The target is a tetratricopeptide repeat protein from Thermoprotei.

Target sequence: MEKNESLEEVKQLIDQGKTYYTEGKYSKAEIMYKQALEILKKKYGEHPDVVMVLKKLGLVYEDQGKHFDAENAYKQAQEILRKYSRSGSS

Starting nanobody (VHH), numbered sequentially rather than by an antibody scheme: QVQLVESGGGLVQVGGSLRLSCVVSGSISGDYIMGWYRQAPGKRREMVADIVLETYTEYAGSVKGRFTISRDNAKKTSYLQMNNVKPEDTGVYYCRLFPSSSYWGQGTQVTVSS

Here is the predicted structure of the unmutated complex.
Amino acid sequence: MEKNESLEEVKQLIDQGKTYYTEGKYSKAEIMYKQALEILKKKYGEHPDVVMVLKKLGLVYEDQGKHFDAENAYKQAQEILRKYSRSGSS
Amino acid sequence: QVQLVESGGGLVQVGGSLRLSCVVSGSISGDYIMGWYRQAPGKRREMVADIVLETYTEYAGSVKGRFTISRDNAKKTSYLQMNNVKPEDTGVYYCRLFPSSSYWGQGTQVTVSS
Repeated sequence: MEKNESLEEVKQLIDQGKTYYTEGKYSKAEIMYKQALEILKKKYGEHPDVVMVLKKLGLVYEDQGKHFDAENAYKQAQEILRKYSRSGSS
Repeated sequence: QVQLVESGGGLVQVGGSLRLSCVVSGSISGDYIMGWYRQAPGKRREMVADIVLETYTEYAGSVKGRFTISRDNAKKTSYLQMNNVKPEDTGVYYCRLFPSSSYWGQGTQVTVSS
């Protein structure tokens, strides 16, 4: 019950963020993705779902011209990916 | 110094197929997110497809069902298979790598003709 509610909320936020991003409403997309990211991090910690949202957030930051914020989001995503994919590369 | 080399662009007829390749070379540590973007004349650069690990892909709505992104981690290569191409697919296609420093390739021209 609690997990399904949280995942449904995250899905809604991501869908809203995608819509705002497509419409060029980058500040609104940022807010949606940050909210989704906060829920995912609290629930799952360093998880592939967090990576997905961090990438989307980074793209929003790029389109806003916030290059430092974009780089930070991508670094966080890469760190999580490193933990999951390194076991496959050895 | 990371380098991205796109290849496979060229002239393709409407309804045809084309496969683009992107080879990553140079010093890069850890895993990275690979993506393809394109820029048509007079338009902004747009996302076409991204691949995270080998299991998560995302596509622009305009190419879903027609294009497929894949990667070969051993070769540090990403592929974009373009099927059933349309005139709207014409543009310069860029490979992108998402490490801390965002880096674009030089681009490869795809021209769809009737």

Every structure and every shift in binding described here is a computed prediction, and none has been measured.

The first candidate puts threonine in place of Ile33 in CDR1 and alanine in place of Ser102 in CDR3, a pair that is expected to hurt binding. Ile33 rests against the target's Lys55 and Leu81, while Ser102 has no lasting contact. The altered nanobody cannot be placed reliably on the target. Lost hydrophobic packing at position 33 is a plausible cause, but the two changes are not separated. The starting design remains the current lead.

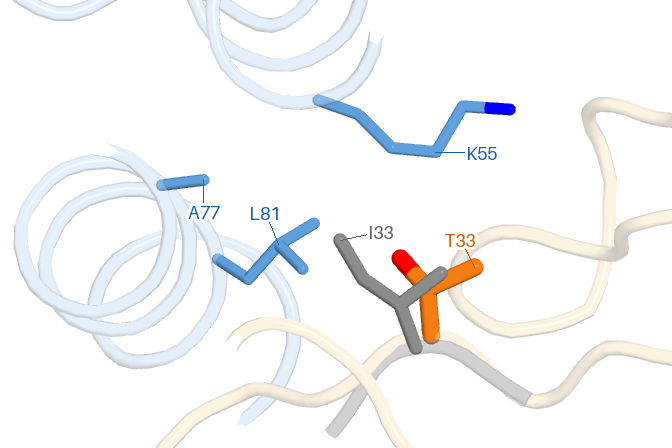
Threonine in place of Ile33, overlaid on the earlier pose, with the old side chain gray, the new one orange and the target's Lys55, Ala77 and Leu81 blue. Throughout, dashed lines are the polar contacts of just the one model drawn; some don't hold up in repeat predictions, and the text doesn't count them.

Tryptophan in place of Glu58 in CDR2 is expected to make little difference. Glutamate forms salt bridges with the target's Lys18 and Lys56. Tryptophan instead lies against the target's Pro48 and Met52 and hydrogen-bonds to Asp49, while the binder's Leu53 loses its contact with target Leu81. The gains and losses seem to cancel, and the change is not kept.

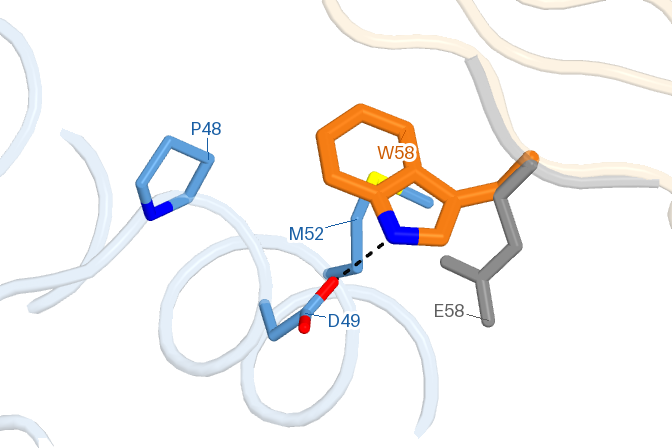
Tryptophan in place of Glu58 beside the target's Pro48, Asp49 and Met52, with the old binder overlaid on the new pose.

With arginine in place of Val52, also in CDR2, the prediction is that binding is hurt. Valine makes a nonpolar contact with the target's Leu81, and no dependable pose emerges for the arginine version. A long, charged side chain probably fits poorly against this hydrophobic surface. Val52 stays.

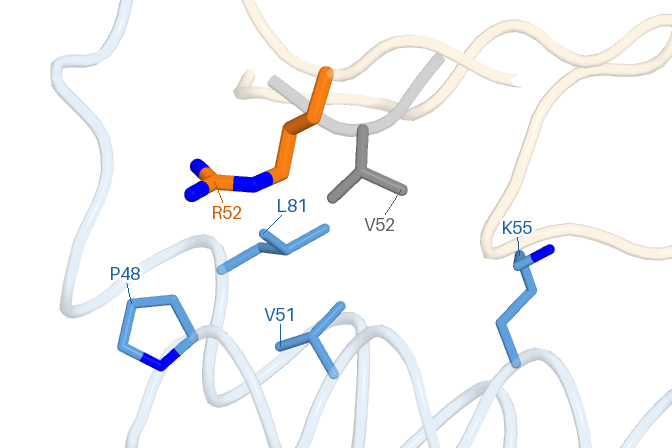
Arginine in place of Val52, with the target's Pro48, Val51, Lys55 and Leu81.

Isoleucine in place of the neighboring Leu53 is expected neither to help nor to hurt. Leucine sits against the target's Leu81, whereas isoleucine only grazes Pro48, Leu81, Tyr84 and Ser85. Perhaps in compensation, the binder's Val52 reaches target Val51, and its Tyr56 gains packing and a hydrogen bond with target Asp49. The current lead is unchanged.

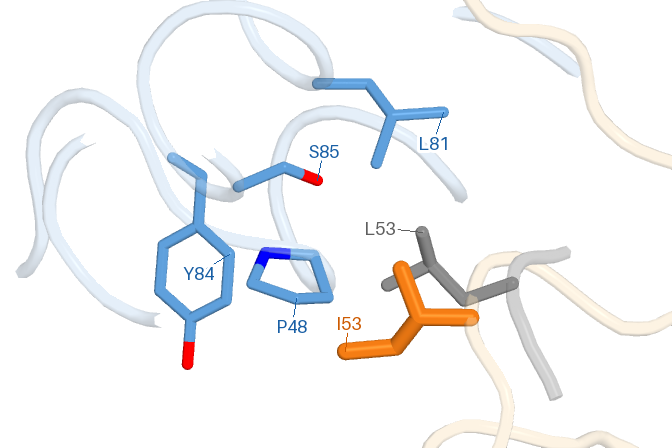
Isoleucine in place of Leu53, near the target's Pro48, Leu81, Tyr84 and Ser85.

The next candidate has valine in place of Ile33, and expected binding stays about level. The shorter side chain keeps the contact with the target's Lys55 and gives up Leu81, while the binder's Asp50 picks up target Met52. Position 33 apparently tolerates a smaller hydrophobic residue, but the current lead retains isoleucine.

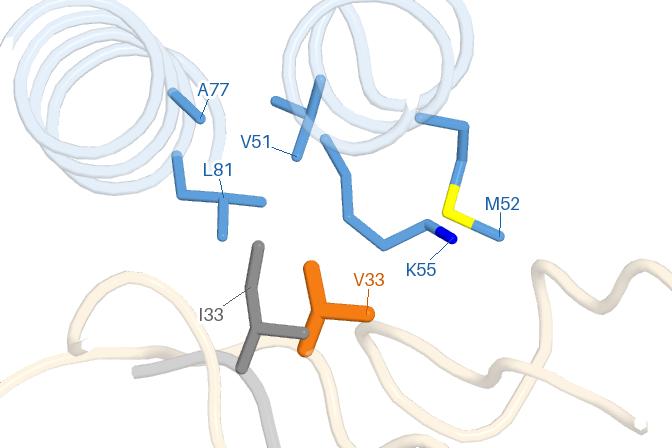
Valine in place of Ile33, with the target's Val51, Met52, Lys55 and Leu81.

Little effect is expected from asparagine in place of Tyr32 in CDR1. Tyrosine only brushes the target's Gln78, and asparagine is similarly marginal against Leu81. The aromatic ring appears to contribute little to the interface, and the change is set aside.

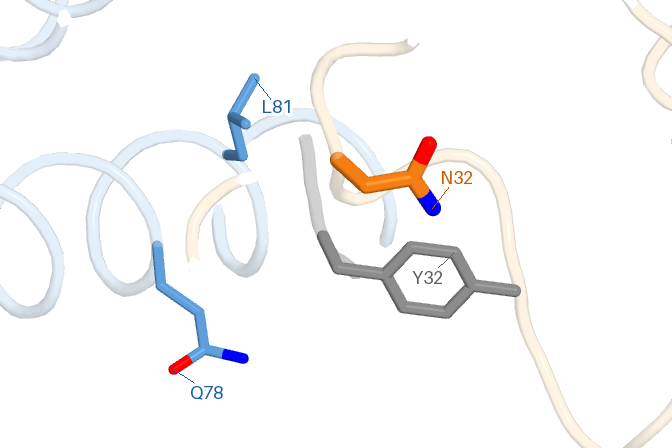
Asparagine in place of Tyr32, near the target's Gln78 and Leu81.

Valine in place of Asp50 in CDR2 is expected to hurt badly. Aspartate lies against the target's Lys55 and forms a salt bridge with it, and with valine the complex has no trustworthy modelled arrangement. The likely reason is that a nonpolar side chain leaves the lysine's positive charge without a partner in the interface. Asp50 is retained.

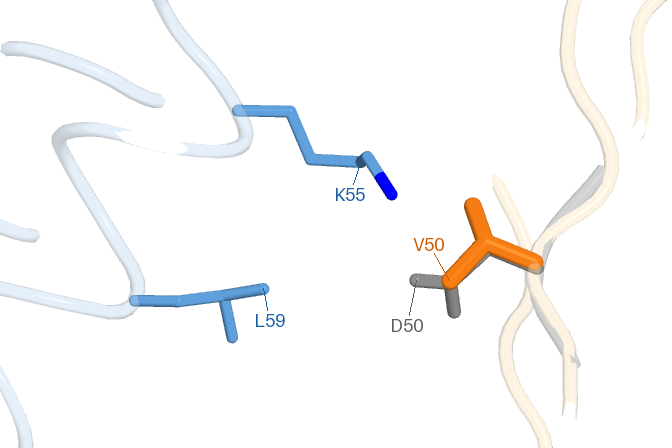
Valine in place of Asp50, overlaid on the earlier pose beside the target's Lys55 and Leu59.

Threonine in place of Tyr32 leaves predicted binding much as it is. The faint touch on the target's Gln78 disappears, and no steady contact replaces it. As with asparagine, a small polar residue seems to serve as well as the ring, and the current lead stands.

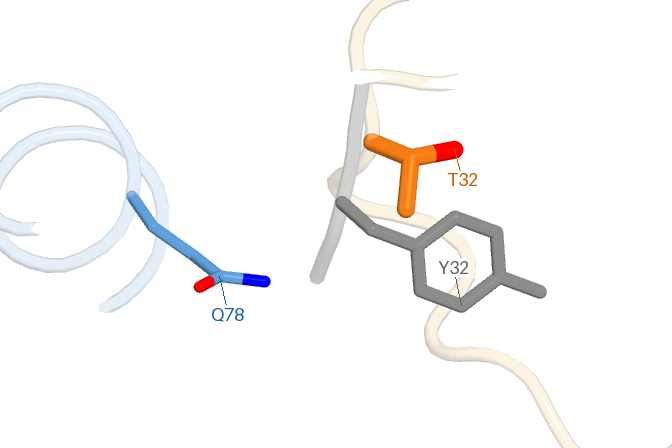
Threonine in place of Tyr32, with the target's Gln78.

For leucine in place of Tyr56 in CDR2, the expectation is no real change. Tyrosine is only just in reach of the target's Met52, while leucine settles against both Pro48 and Met52. The contacts do not explain why this closer hydrophobic fit brings no benefit. Tyr56 stays.

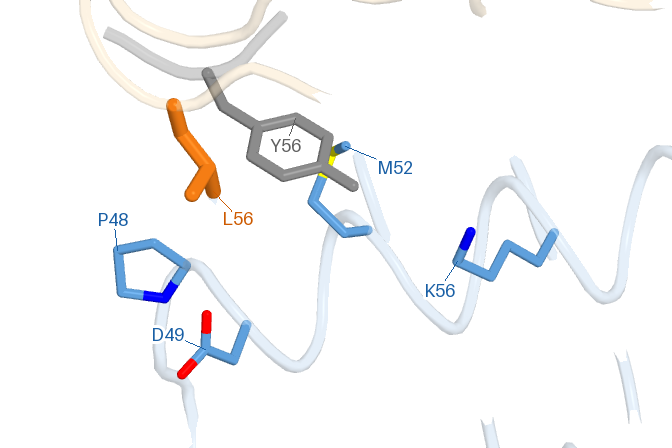
Leucine in place of Tyr56, beside the target's Pro48, Asp49, Met52 and Lys56.

Another candidate combines valine in place of Ile33 with aspartate in place of Ser100 in CDR3, and is expected to bind about as well as the current lead. Isoleucine's packing against the target's Lys55 and Leu81 gives way to glancing contacts with these and with Val51 and Met52. The binder's Asp50 again gains target Met52. Neither serine nor aspartate at position 100 engages the target consistently, so the added charge seems to find no partner. Neither change is carried forward.

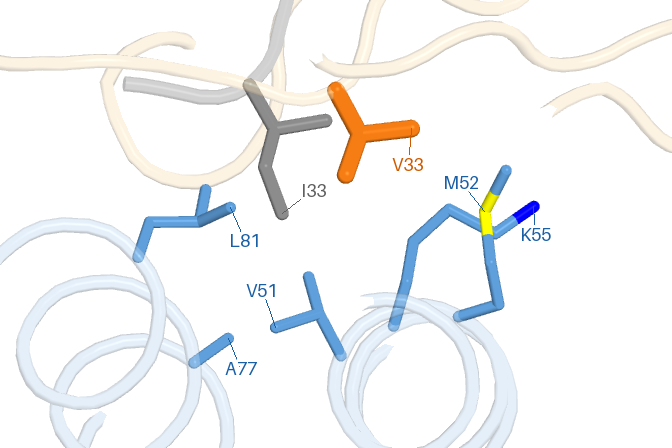
Valine in place of Ile33 in the paired candidate, with the target's Val51, Met52, Lys55 and Leu81.

Putting methionine in place of Phe98 in CDR3 is expected to hurt. The phenyl ring nestles against the target's Leu59 and Tyr74, and the methionine version finds no convincing pose. Methionine is hydrophobic too, which suggests that this site needs the broad, rigid face of an aromatic ring. The current lead keeps Phe98.

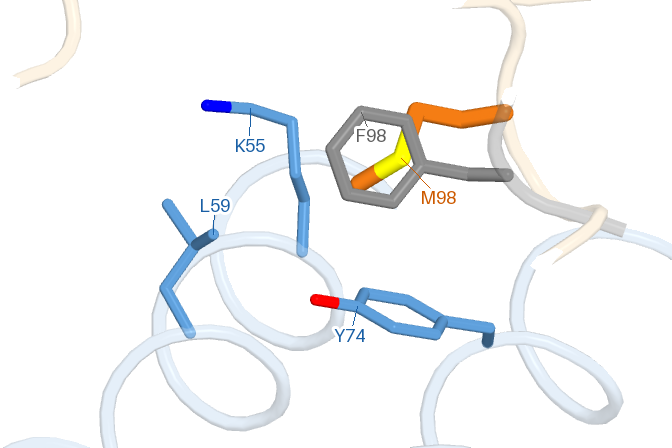
Methionine in place of Phe98, with the target's Lys55, Leu59 and Tyr74.

Isoleucine in place of Val52 is predicted to be roughly neutral. It preserves valine's contact with the target's Leu81 and extends to Val51 and Met52. Taken with the arginine result, this suggests that nonpolar character matters more here than extra reach. The change is not adopted.

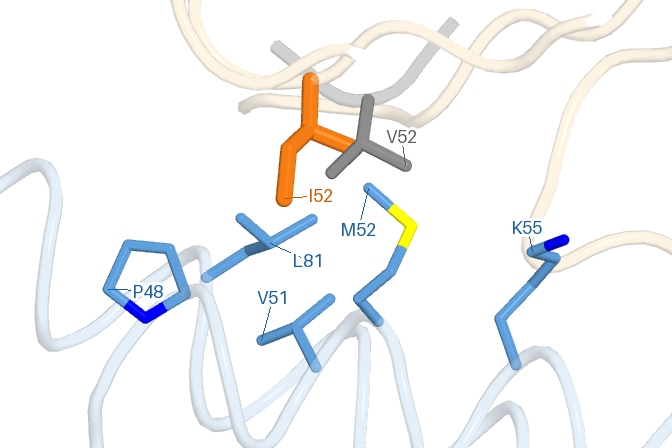
Isoleucine in place of Val52, among the target's Pro48, Val51, Met52 and Leu81.

Tyrosine in place of Pro99 in CDR3 is expected to help. Proline only skims the target's Tyr74 and Gln78, whereas tyrosine packs against Gln78. The larger ring probably covers more of this helix, and removing proline may also let the loop adjust. This candidate becomes the current lead.

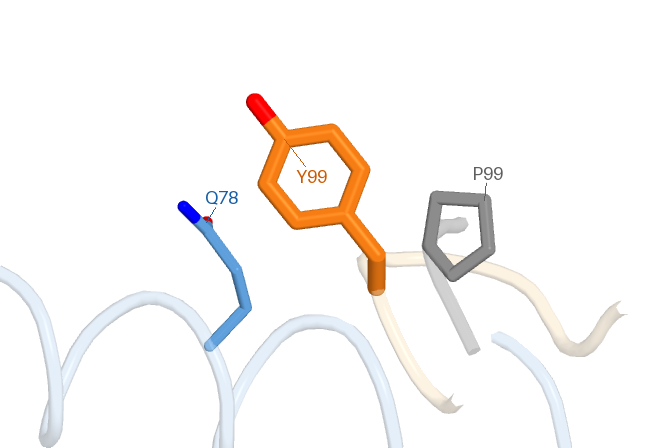
Tyrosine in place of Pro99, beside the target's Gln78.

On that background, glycine in place of Ser100 is expected to help as well. Serine sits loosely by the target's Glu71, Tyr74, Lys75 and Gln78, while glycine makes a backbone hydrogen bond to Gln78. Having no side chain may let the main chain turn or approach more closely. The binder's Asp31 loses its hydrogen bond to target Ser85, apparently an affordable cost, and Gly100 joins Tyr99 in the current lead.

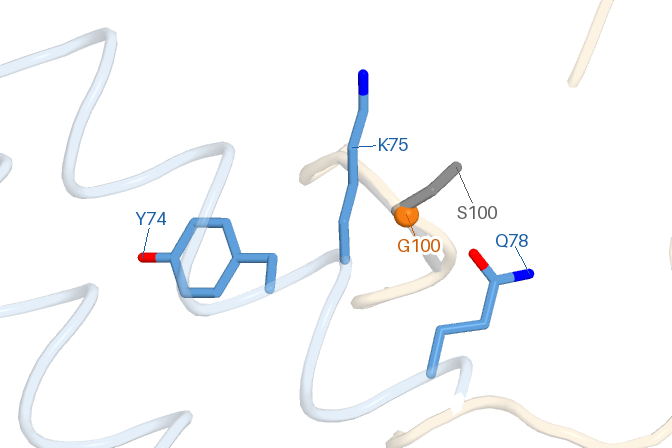
Glycine in place of Ser100, with the target's Tyr74, Lys75 and Gln78.

Aspartate in place of Gly30 in CDR1 is a change expected to help binding. Neither residue holds a contact with the target, but the binder's adjacent Asp31 gains a hydrogen bond to target Gln78. The effect may therefore be indirect, through loop shape or longer-range electrostatics, though the contacts do not settle this. Asp30 is carried forward.

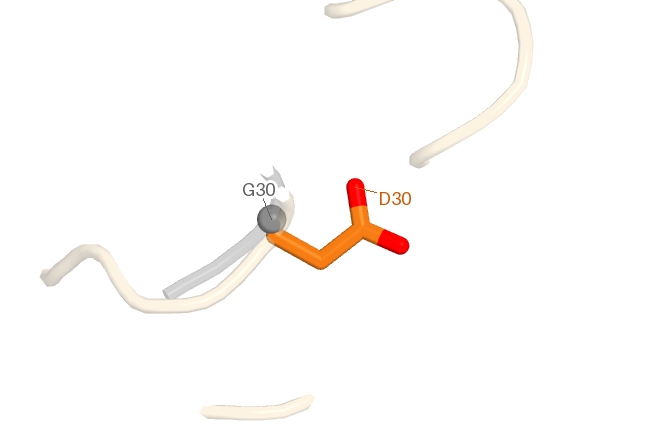
Aspartate in place of Gly30, with no target residue close enough to be drawn.

Together, isoleucine in place of Leu53 and tryptophan in place of Phe98 are expected to help. Position 53 moves from the target's Leu81 and Tyr84 to Pro48. Phenylalanine in the current lead meets the target's Lys55, Leu59 and Tyr74, and tryptophan keeps Lys55 and Tyr74, consistent with a preference for an aromatic ring. Elsewhere, the binder's Asp50 gains packing against target Lys55, and its Tyr56 leans on and hydrogen-bonds to target Asp49. Ile53 alone brings the same Tyr56 contacts to the starting design without a predicted gain, but Trp98 is never tried alone, so the credit belongs to the pair. Both are kept.

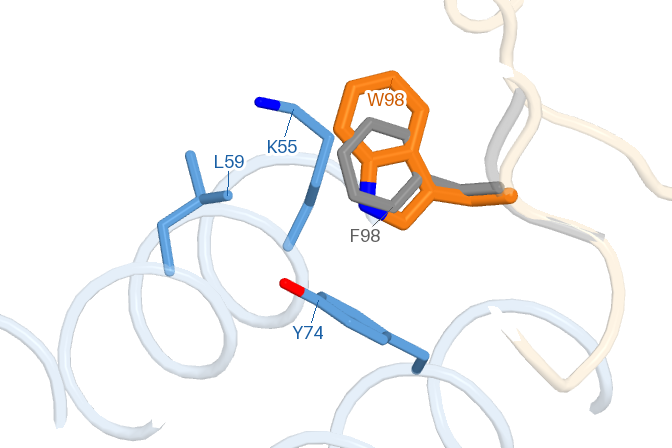
Tryptophan in place of Phe98, with the target's Lys55, Leu59 and Tyr74.

The best design overall carries Asp30, Ile53, Trp98, Tyr99 and Gly100. Together these changes are expected to help greatly relative to the start, and the interface is modelled with confidence.

Final sequence: QVQLVESGGGLVQVGGSLRLSCVVSGSISDDYIMGWYRQAPGKRREMVADIVIETYTEYAGSVKGRFTISRDNAKKTSYLQMNNVKPEDTGVYYCRLWYGSSYWGQGTQVTVSS

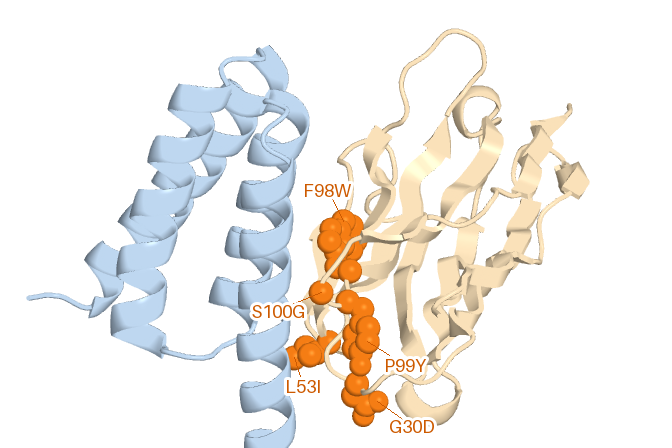
The whole final complex, with the target pale blue, the binder pale orange and the side chains that differ from the start shown as orange spheres.

The predictions favor a binder that matches the charges on these helices while covering their nonpolar surface. The clearest requirement is an acidic side chain at position 50, paired with the target's Lys55. The binder's Glu58 bridges to target Lys18 and Lys56, although tryptophan does about as well through other contacts. Its Arg96 pairs with target Glu62 but is never varied. Aliphatic residues at binder positions 33, 52 and 53 suit the patch around the target's Pro48, Val51, Met52 and Leu81, with the binder's Tyr56 alongside to hydrogen-bond to target Asp49.

In CDR3, the predictions favor an aromatic ring at 98 against the target's Lys55 and Tyr74, best as tryptophan accompanied by Ile53. Tyrosine at 99 and glycine at 100 converge with the binder's Asp31 on target Gln78, and aspartate at 30 is favored despite lacking a contact of its own. Position 32 tolerates small polar residues, and extra hydrophobic contact from isoleucine at 52 or leucine at 56 brings no predicted gain. The changes to avoid are a nonpolar replacement for Asp50, a long charged residue at 52, loss of the ring at 98, and the combination of threonine at 33 with alanine at 102.